# Swapping side chains on a minibinder for a Rieske protein

The target is a Rieske (2Fe-2S) domain-containing protein.

Target sequence: MREGTGLPAVDLGTTEMLEPGTALLIPTETSGYQEDIGLFRAETGSYYALDDECPHEVASLSEGWIEGEEIECPLHSSRFCLPDGRVLCLPAVRDARTHRIEVREDRVLLYPGTAATRT

Starting binder: ARRAERRRRRRMLAWILSYVRAKLPRVFRRLRRHERLYREYRRRRGRDPEELRIYLRDYERARRQYEKLRRMEARLIRELRRLR

All structures and binding changes here come from computed predictions for each variant, not from measurements.

## 1. R61Y

On the binder's second helix, R61 rests against target W65 and forms salt bridges with E67 and E72. What happens with tyrosine here?

Prediction: The variant ranks far worse and cannot be placed reliably on the target. Tyrosine has no positive charge to offer the two glutamates, which probably matters. The starting design remains the parent, the best design so far.

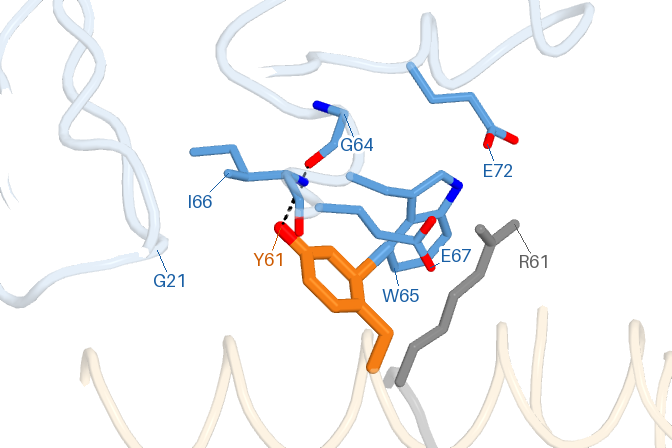
R61Y near target W65, E67 and E72, with the old side chain gray, the new one orange and target residues blue. In every panel, a dashed line is a polar contact in that particular model; the discussion ignores those that don't recur across predictions.

## 2. R8L/R9K/R26M/L69N

On helix 1, binder R9 sits near the like-charged target R107, and R26 pairs with target E63. Binder R8 and L69 lack steady partners. How does swapping all four play out?

Prediction: The set is expected to hurt. M26 only grazes target E63, and binder K23 loses its hydrogen bond to the target's S62 backbone. The lost polar contacts may be responsible, though no swap is isolated.

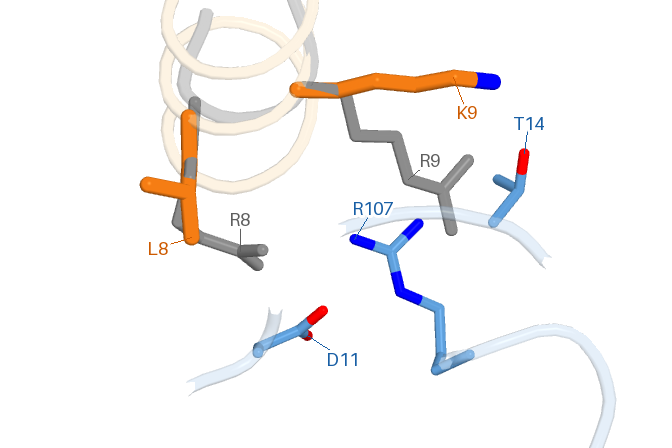
R9K and R8L beside target D11, T14 and R107.

## 3. R9K/R26Q/A62V/R75Q

Binder R9 and R26 change again, joined on helix 2 by A62, which touches target W65, and R75, which holds target E19 and the E16 backbone. Where does this combination land?

Prediction: Far lower than the parent, with no dependable binding geometry. Neutralizing two arginines that face glutamates is a plausible cause, as is added bulk at 62.

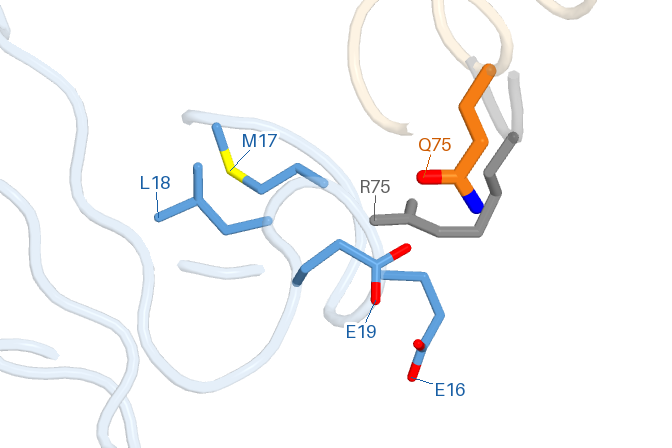
R75Q with target E16, M17, L18 and E19.

## 4. R8P/Y19D/K68Y/R71L

Binder Y19 covers target L24 and L25 and hydrogen-bonds to the L25 backbone. Binder K68 and R71 pair with target E43 and E19 respectively, while R8 is free. What do these swaps do?

Prediction: They are predicted to destabilize the complex greatly, leaving the binder's position uncertain. Suspects include two missing positive charges, an aspartate facing leucines and a proline within a helix.

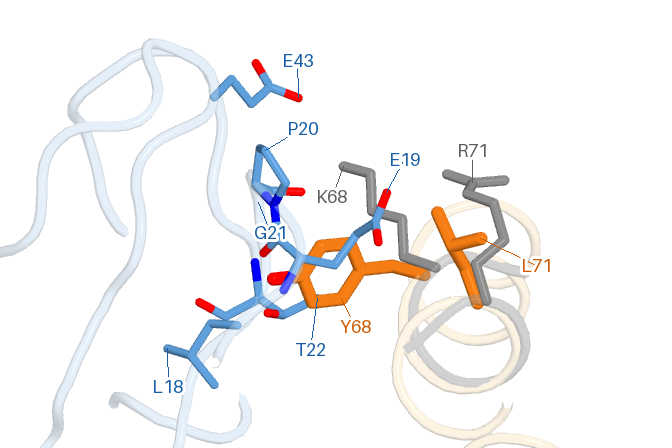
K68Y and R71L, overlaid on the parent's pose, near target E19, T22 and E43.

## 5. M72Y

M72, on binder helix 2, nestles against target L18, E19 and T22. How does an aromatic ring compare?

Prediction: It ranks much worse. Y72 meets target M17, L18 and L24, while binder M12 and W15 lose touch with target L12 and L24 respectively. The rigid ring seems to disturb helix 1's packing.

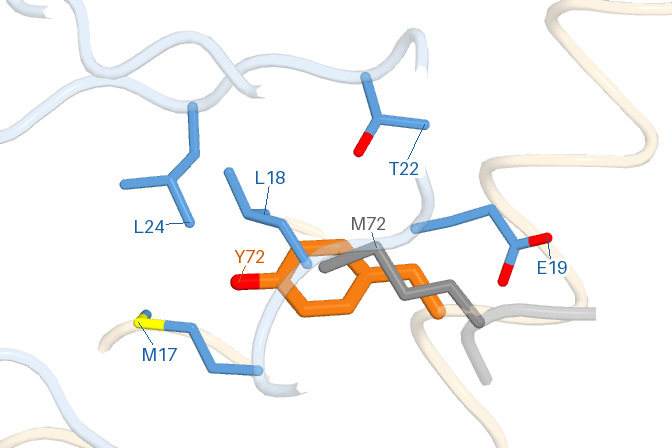
M72Y among target M17, L18, E19, T22 and L24.

## 6. R75Y

Binder R75 makes a salt bridge with target E19 and a hydrogen bond to the E16 backbone. What if it alone changes?

Prediction: Tyrosine is expected to hurt badly, and no trustworthy bound arrangement emerges. This acidic target loop probably favors arginine's charge and multiple hydrogen-bond donors.

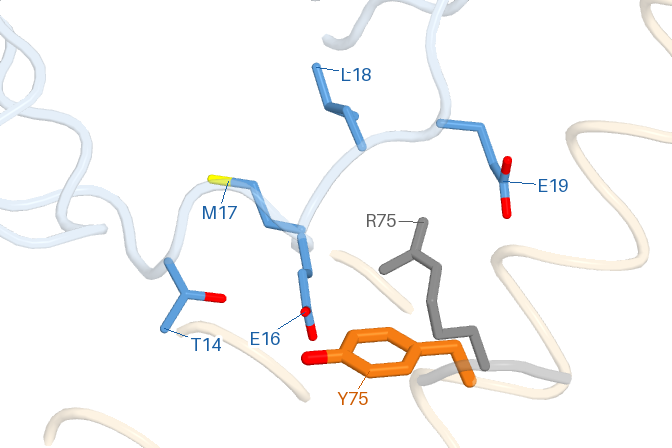
R75Y beside target T14 and E16 through E19.

## 7. K68R

K68, on binder helix 2, lies along target E19 and T22 and pairs with E43. Does the choice of positive side chain matter?

Prediction: Arginine ranks better. It keeps the salt bridge and now rests against target G21, T22 and E43, suggesting that its broad, flat tip fits this surface more closely. This variant becomes the parent.

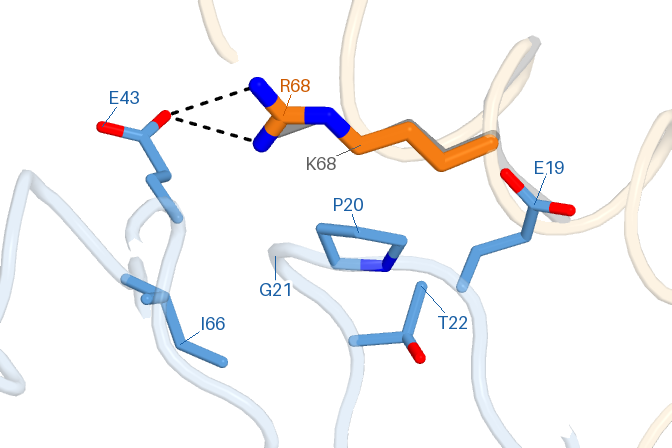
K68R with target E19 through T22 and E43.

## 8. R9Q/R30H/D58A/L69R

Binder R30 touches target W65 and hydrogen-bonds to the E63 backbone. Binder D58 and L69 skim target W65 and T22 respectively, and R9 still neighbors target R107. What comes of replacing them?

Prediction: The variant ranks lower. H30 retains the W65 contact without the hydrogen bond. Binder R8 loses a salt bridge that this parent makes with target D11, and K23 trades bonds to the target backbone for pairing with E63. The cost may be spread across these changes.

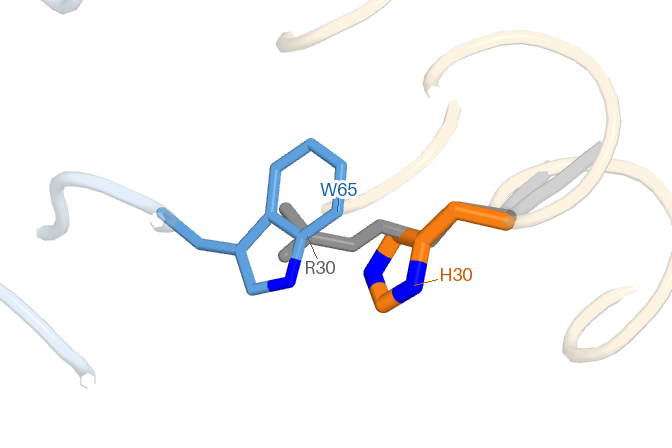
R30H beside target W65, with the parent overlaid on the variant's pose.

## 9. R9V/R26H/L69I/R71Q

Binder R26 and R71 form salt bridges with target E63 and E19 respectively. What if they change together with the loosely engaged R9 and L69?

Prediction: This is expected to hurt a great deal. I69 settles against target T22 and Q71 still touches E19, but both salt bridges disappear. The added packing apparently cannot make up for them.

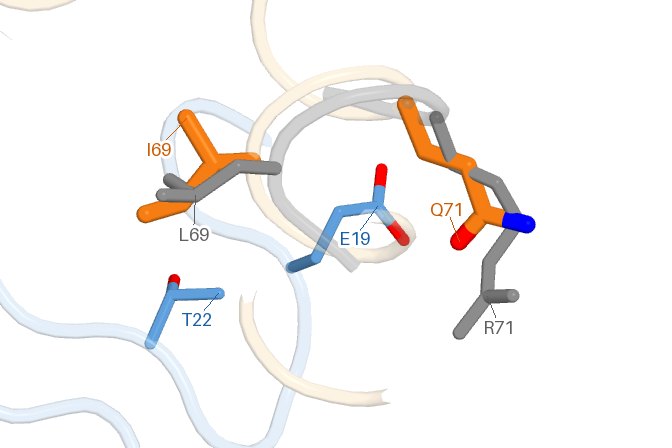
R71Q and L69I with target E19 and T22.

## 10. F28R/R30H/Y55K/Q65M

Binder R30 and Q65 both contact target W65 and hydrogen-bond to the nearby backbone, whereas F28 and Y55 have no lasting target contact. How does this set fare?

Prediction: It ranks worse. H30 and M65 stay against W65, but both backbone bonds go, as does binder A62's contact with that ring. A looser fit around the tryptophan is one possible explanation.

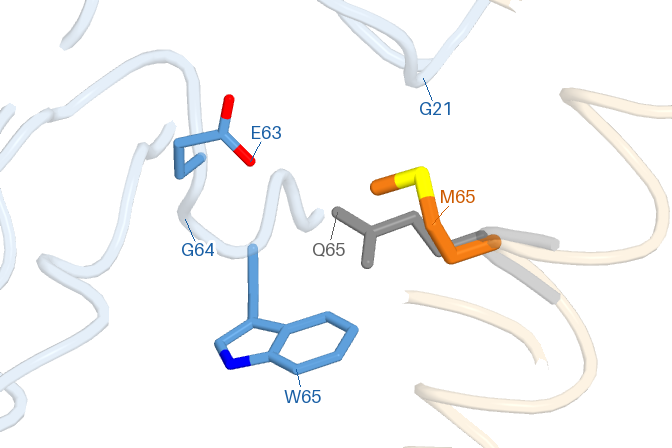
Q65M near target G21, E63, G64 and W65.

## 11. R9E/L13R/W15F/R30Y

Along binder helix 1, R9 faces target R107, L13 has no steady partner, W15 covers target L24, I26 and P27, and R30 meets target W65 and the E63 backbone. What follows from these four swaps?

Prediction: Together they are predicted to stabilize the complex, and all carry forward into the new parent. E9 forms a salt bridge with R107, F15 keeps L24 and P27, Y30 keeps W65, and R13 brushes target T14. Binder Y19 and K23 both gain bonds to target E63, although several backbone hydrogen bonds vanish. Turning repulsion into attraction at position 9 is an appealing explanation, but no single swap can take the credit.

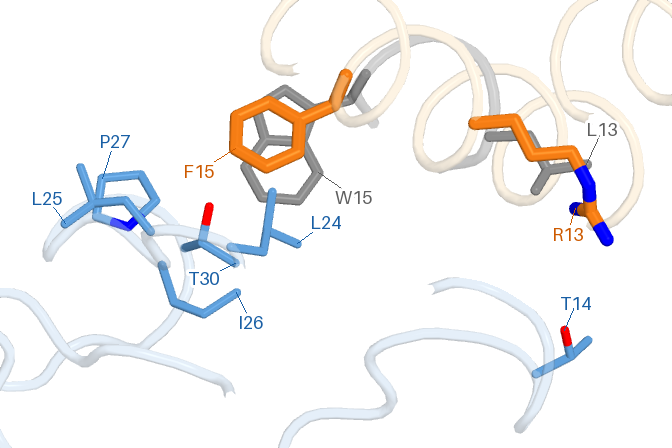
W15F and L13R with target T14 and L24 through P27.

## 12. I77V

I77, on binder helix 2, makes no consistent contact with the target. Does shortening it matter?

Prediction: The ranking is essentially unchanged, presumably because valine also stays off the interface. The parent keeps I77.

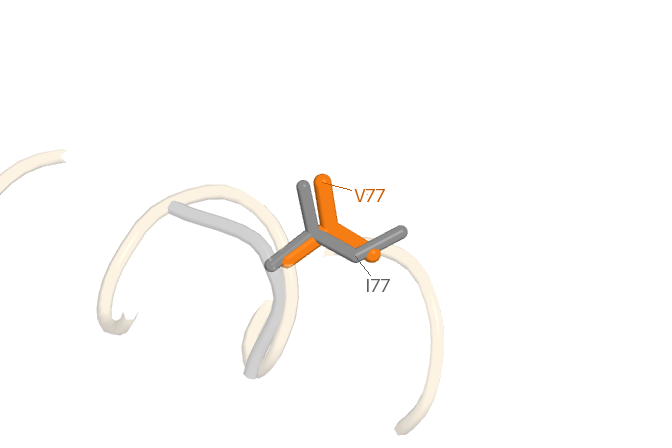
I77V, with no target residue close enough to draw.

## 13. M12F/Y19D/R64Q/R68K

Binder M12 touches target L12, Y19 now spans target L24 and E63, and R68 contacts target P20 through T22 and pairs with E43. Binder R64 is unengaged. What is the effect of changing all four?

Prediction: The variant ranks far lower. F12 gains contact with target G13 and M17, but D19 lacks the bond to E63, and binder positions 23, 68 and 75 lose their salt bridges. Aspartate near E63 may be repelled, and undoing K68R probably adds to the cost.

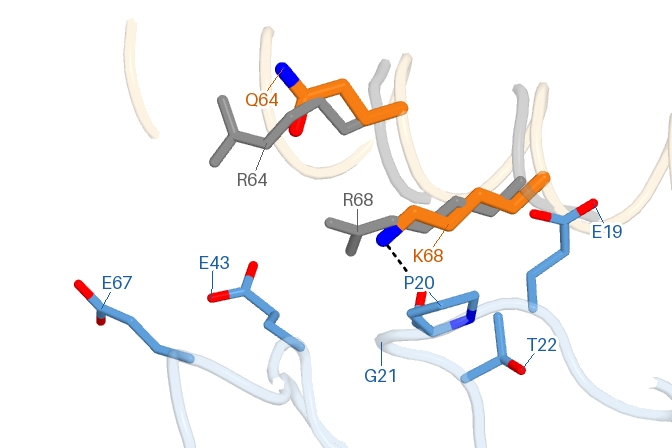
R68K and R64Q near target E19 through T22, E43 and E67.

## 14. A62M

In this parent, binder A62 makes only glancing contact with target W65. What does a longer side chain do?

Prediction: Methionine is predicted to destabilize the complex sharply. It reaches W65, but binder Y30 loses its own contact there. The two seem to compete for space, so a new contact need not be a net gain.

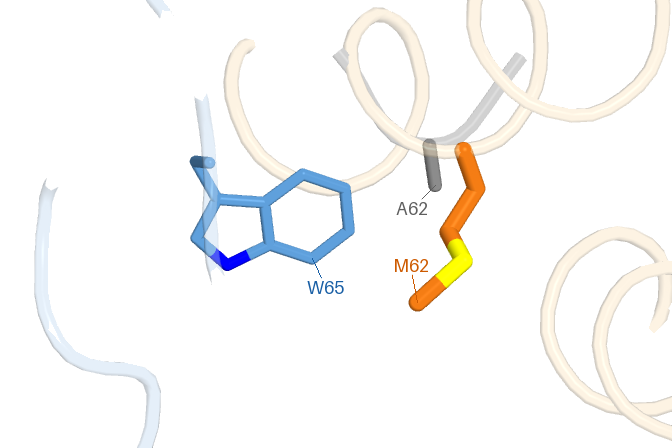
A62M beside target W65.

## 15. E9D/I16Y/A62I/R64D

Binder E9 pairs with target R107, and I16 sits against target M17 and L24. Binder A62 borders target W65, while R64 has no partner. How does this variant compare?

Prediction: It ranks much worse, and its placement on the target is unresolved. Crowding at 16 or 62 could be the cause, but there are no reliable contacts to check.

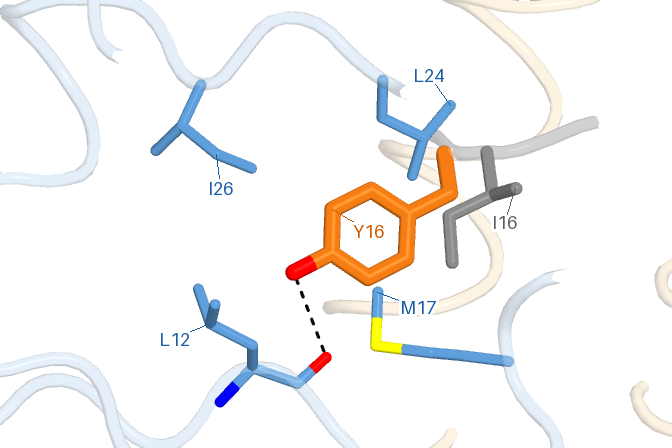
I16Y among target L12, M17, L24 and I26.

## 16. E9K/I16V/R26L/R71K

Binder E9, R26 and R71 pair with target R107, E63 and E19 respectively, and I16 touches target M17 and L24. What happens when these are swapped?

Prediction: The combination is expected to hurt. V16 and K71 keep their partners, but K9 and L26 disengage, and binder Y19 and K23 each lose a hydrogen bond. The broken charge pairs look like the main cost.

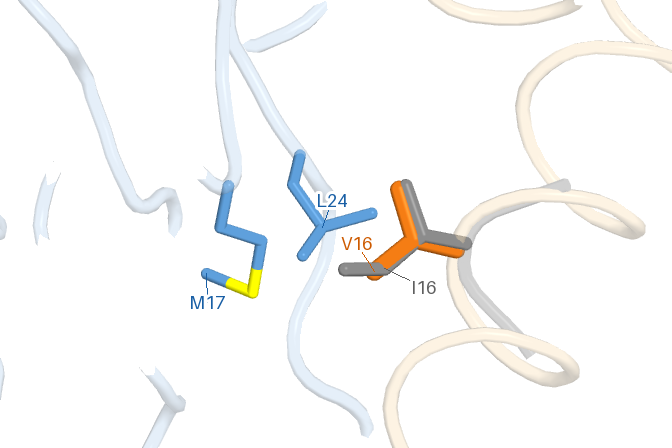
I16V with target M17 and L24.

## What this target wants from a binder

The best design overall is variant 11, which carries R9E/L13R/W15F/R30Y/K68R. It ranks better than the start, and its interface is modelled with confidence.

Final binder: ARRAERRRERRMRAFILSYVRAKLPRVFRYLRRHERLYREYRRRRGRDPEELRIYLRDYERARRQYERLRRMEARLIRELRRLR

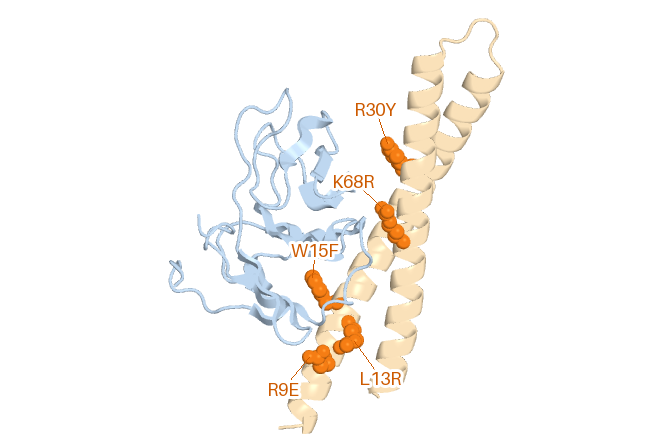
The final complex, with the target pale blue, the binder pale orange and side chains that differ from the start as orange spheres.

The predictions favor positive side chains opposite the target's glutamates: binder K23 and R26 at E63, R61 at E72, R68 at E43, and R71 and R75 at E19. Single swaps support arginine over tyrosine at 61 and 75, and over lysine at 68. Opposite target R107, the favored design has glutamate at binder position 9, though that evidence comes only from combined swaps.

Between these charges, the predictions favor nonpolar side chains of the right size. Binder M12, F15, I16, Y19 and M72 cover the target's L12, M17, L18, L24 and P27, with Y19 also hydrogen-bonding to target E63. Binder Y30, R61 and Q65 surround target W65, and position 62 does best as a small alanine.

The changes to avoid, by these predictions, are neutralizing the arginines that face glutamates, adding bulk at 62, putting tyrosine at 72 and, less certainly, placing aspartate at 19.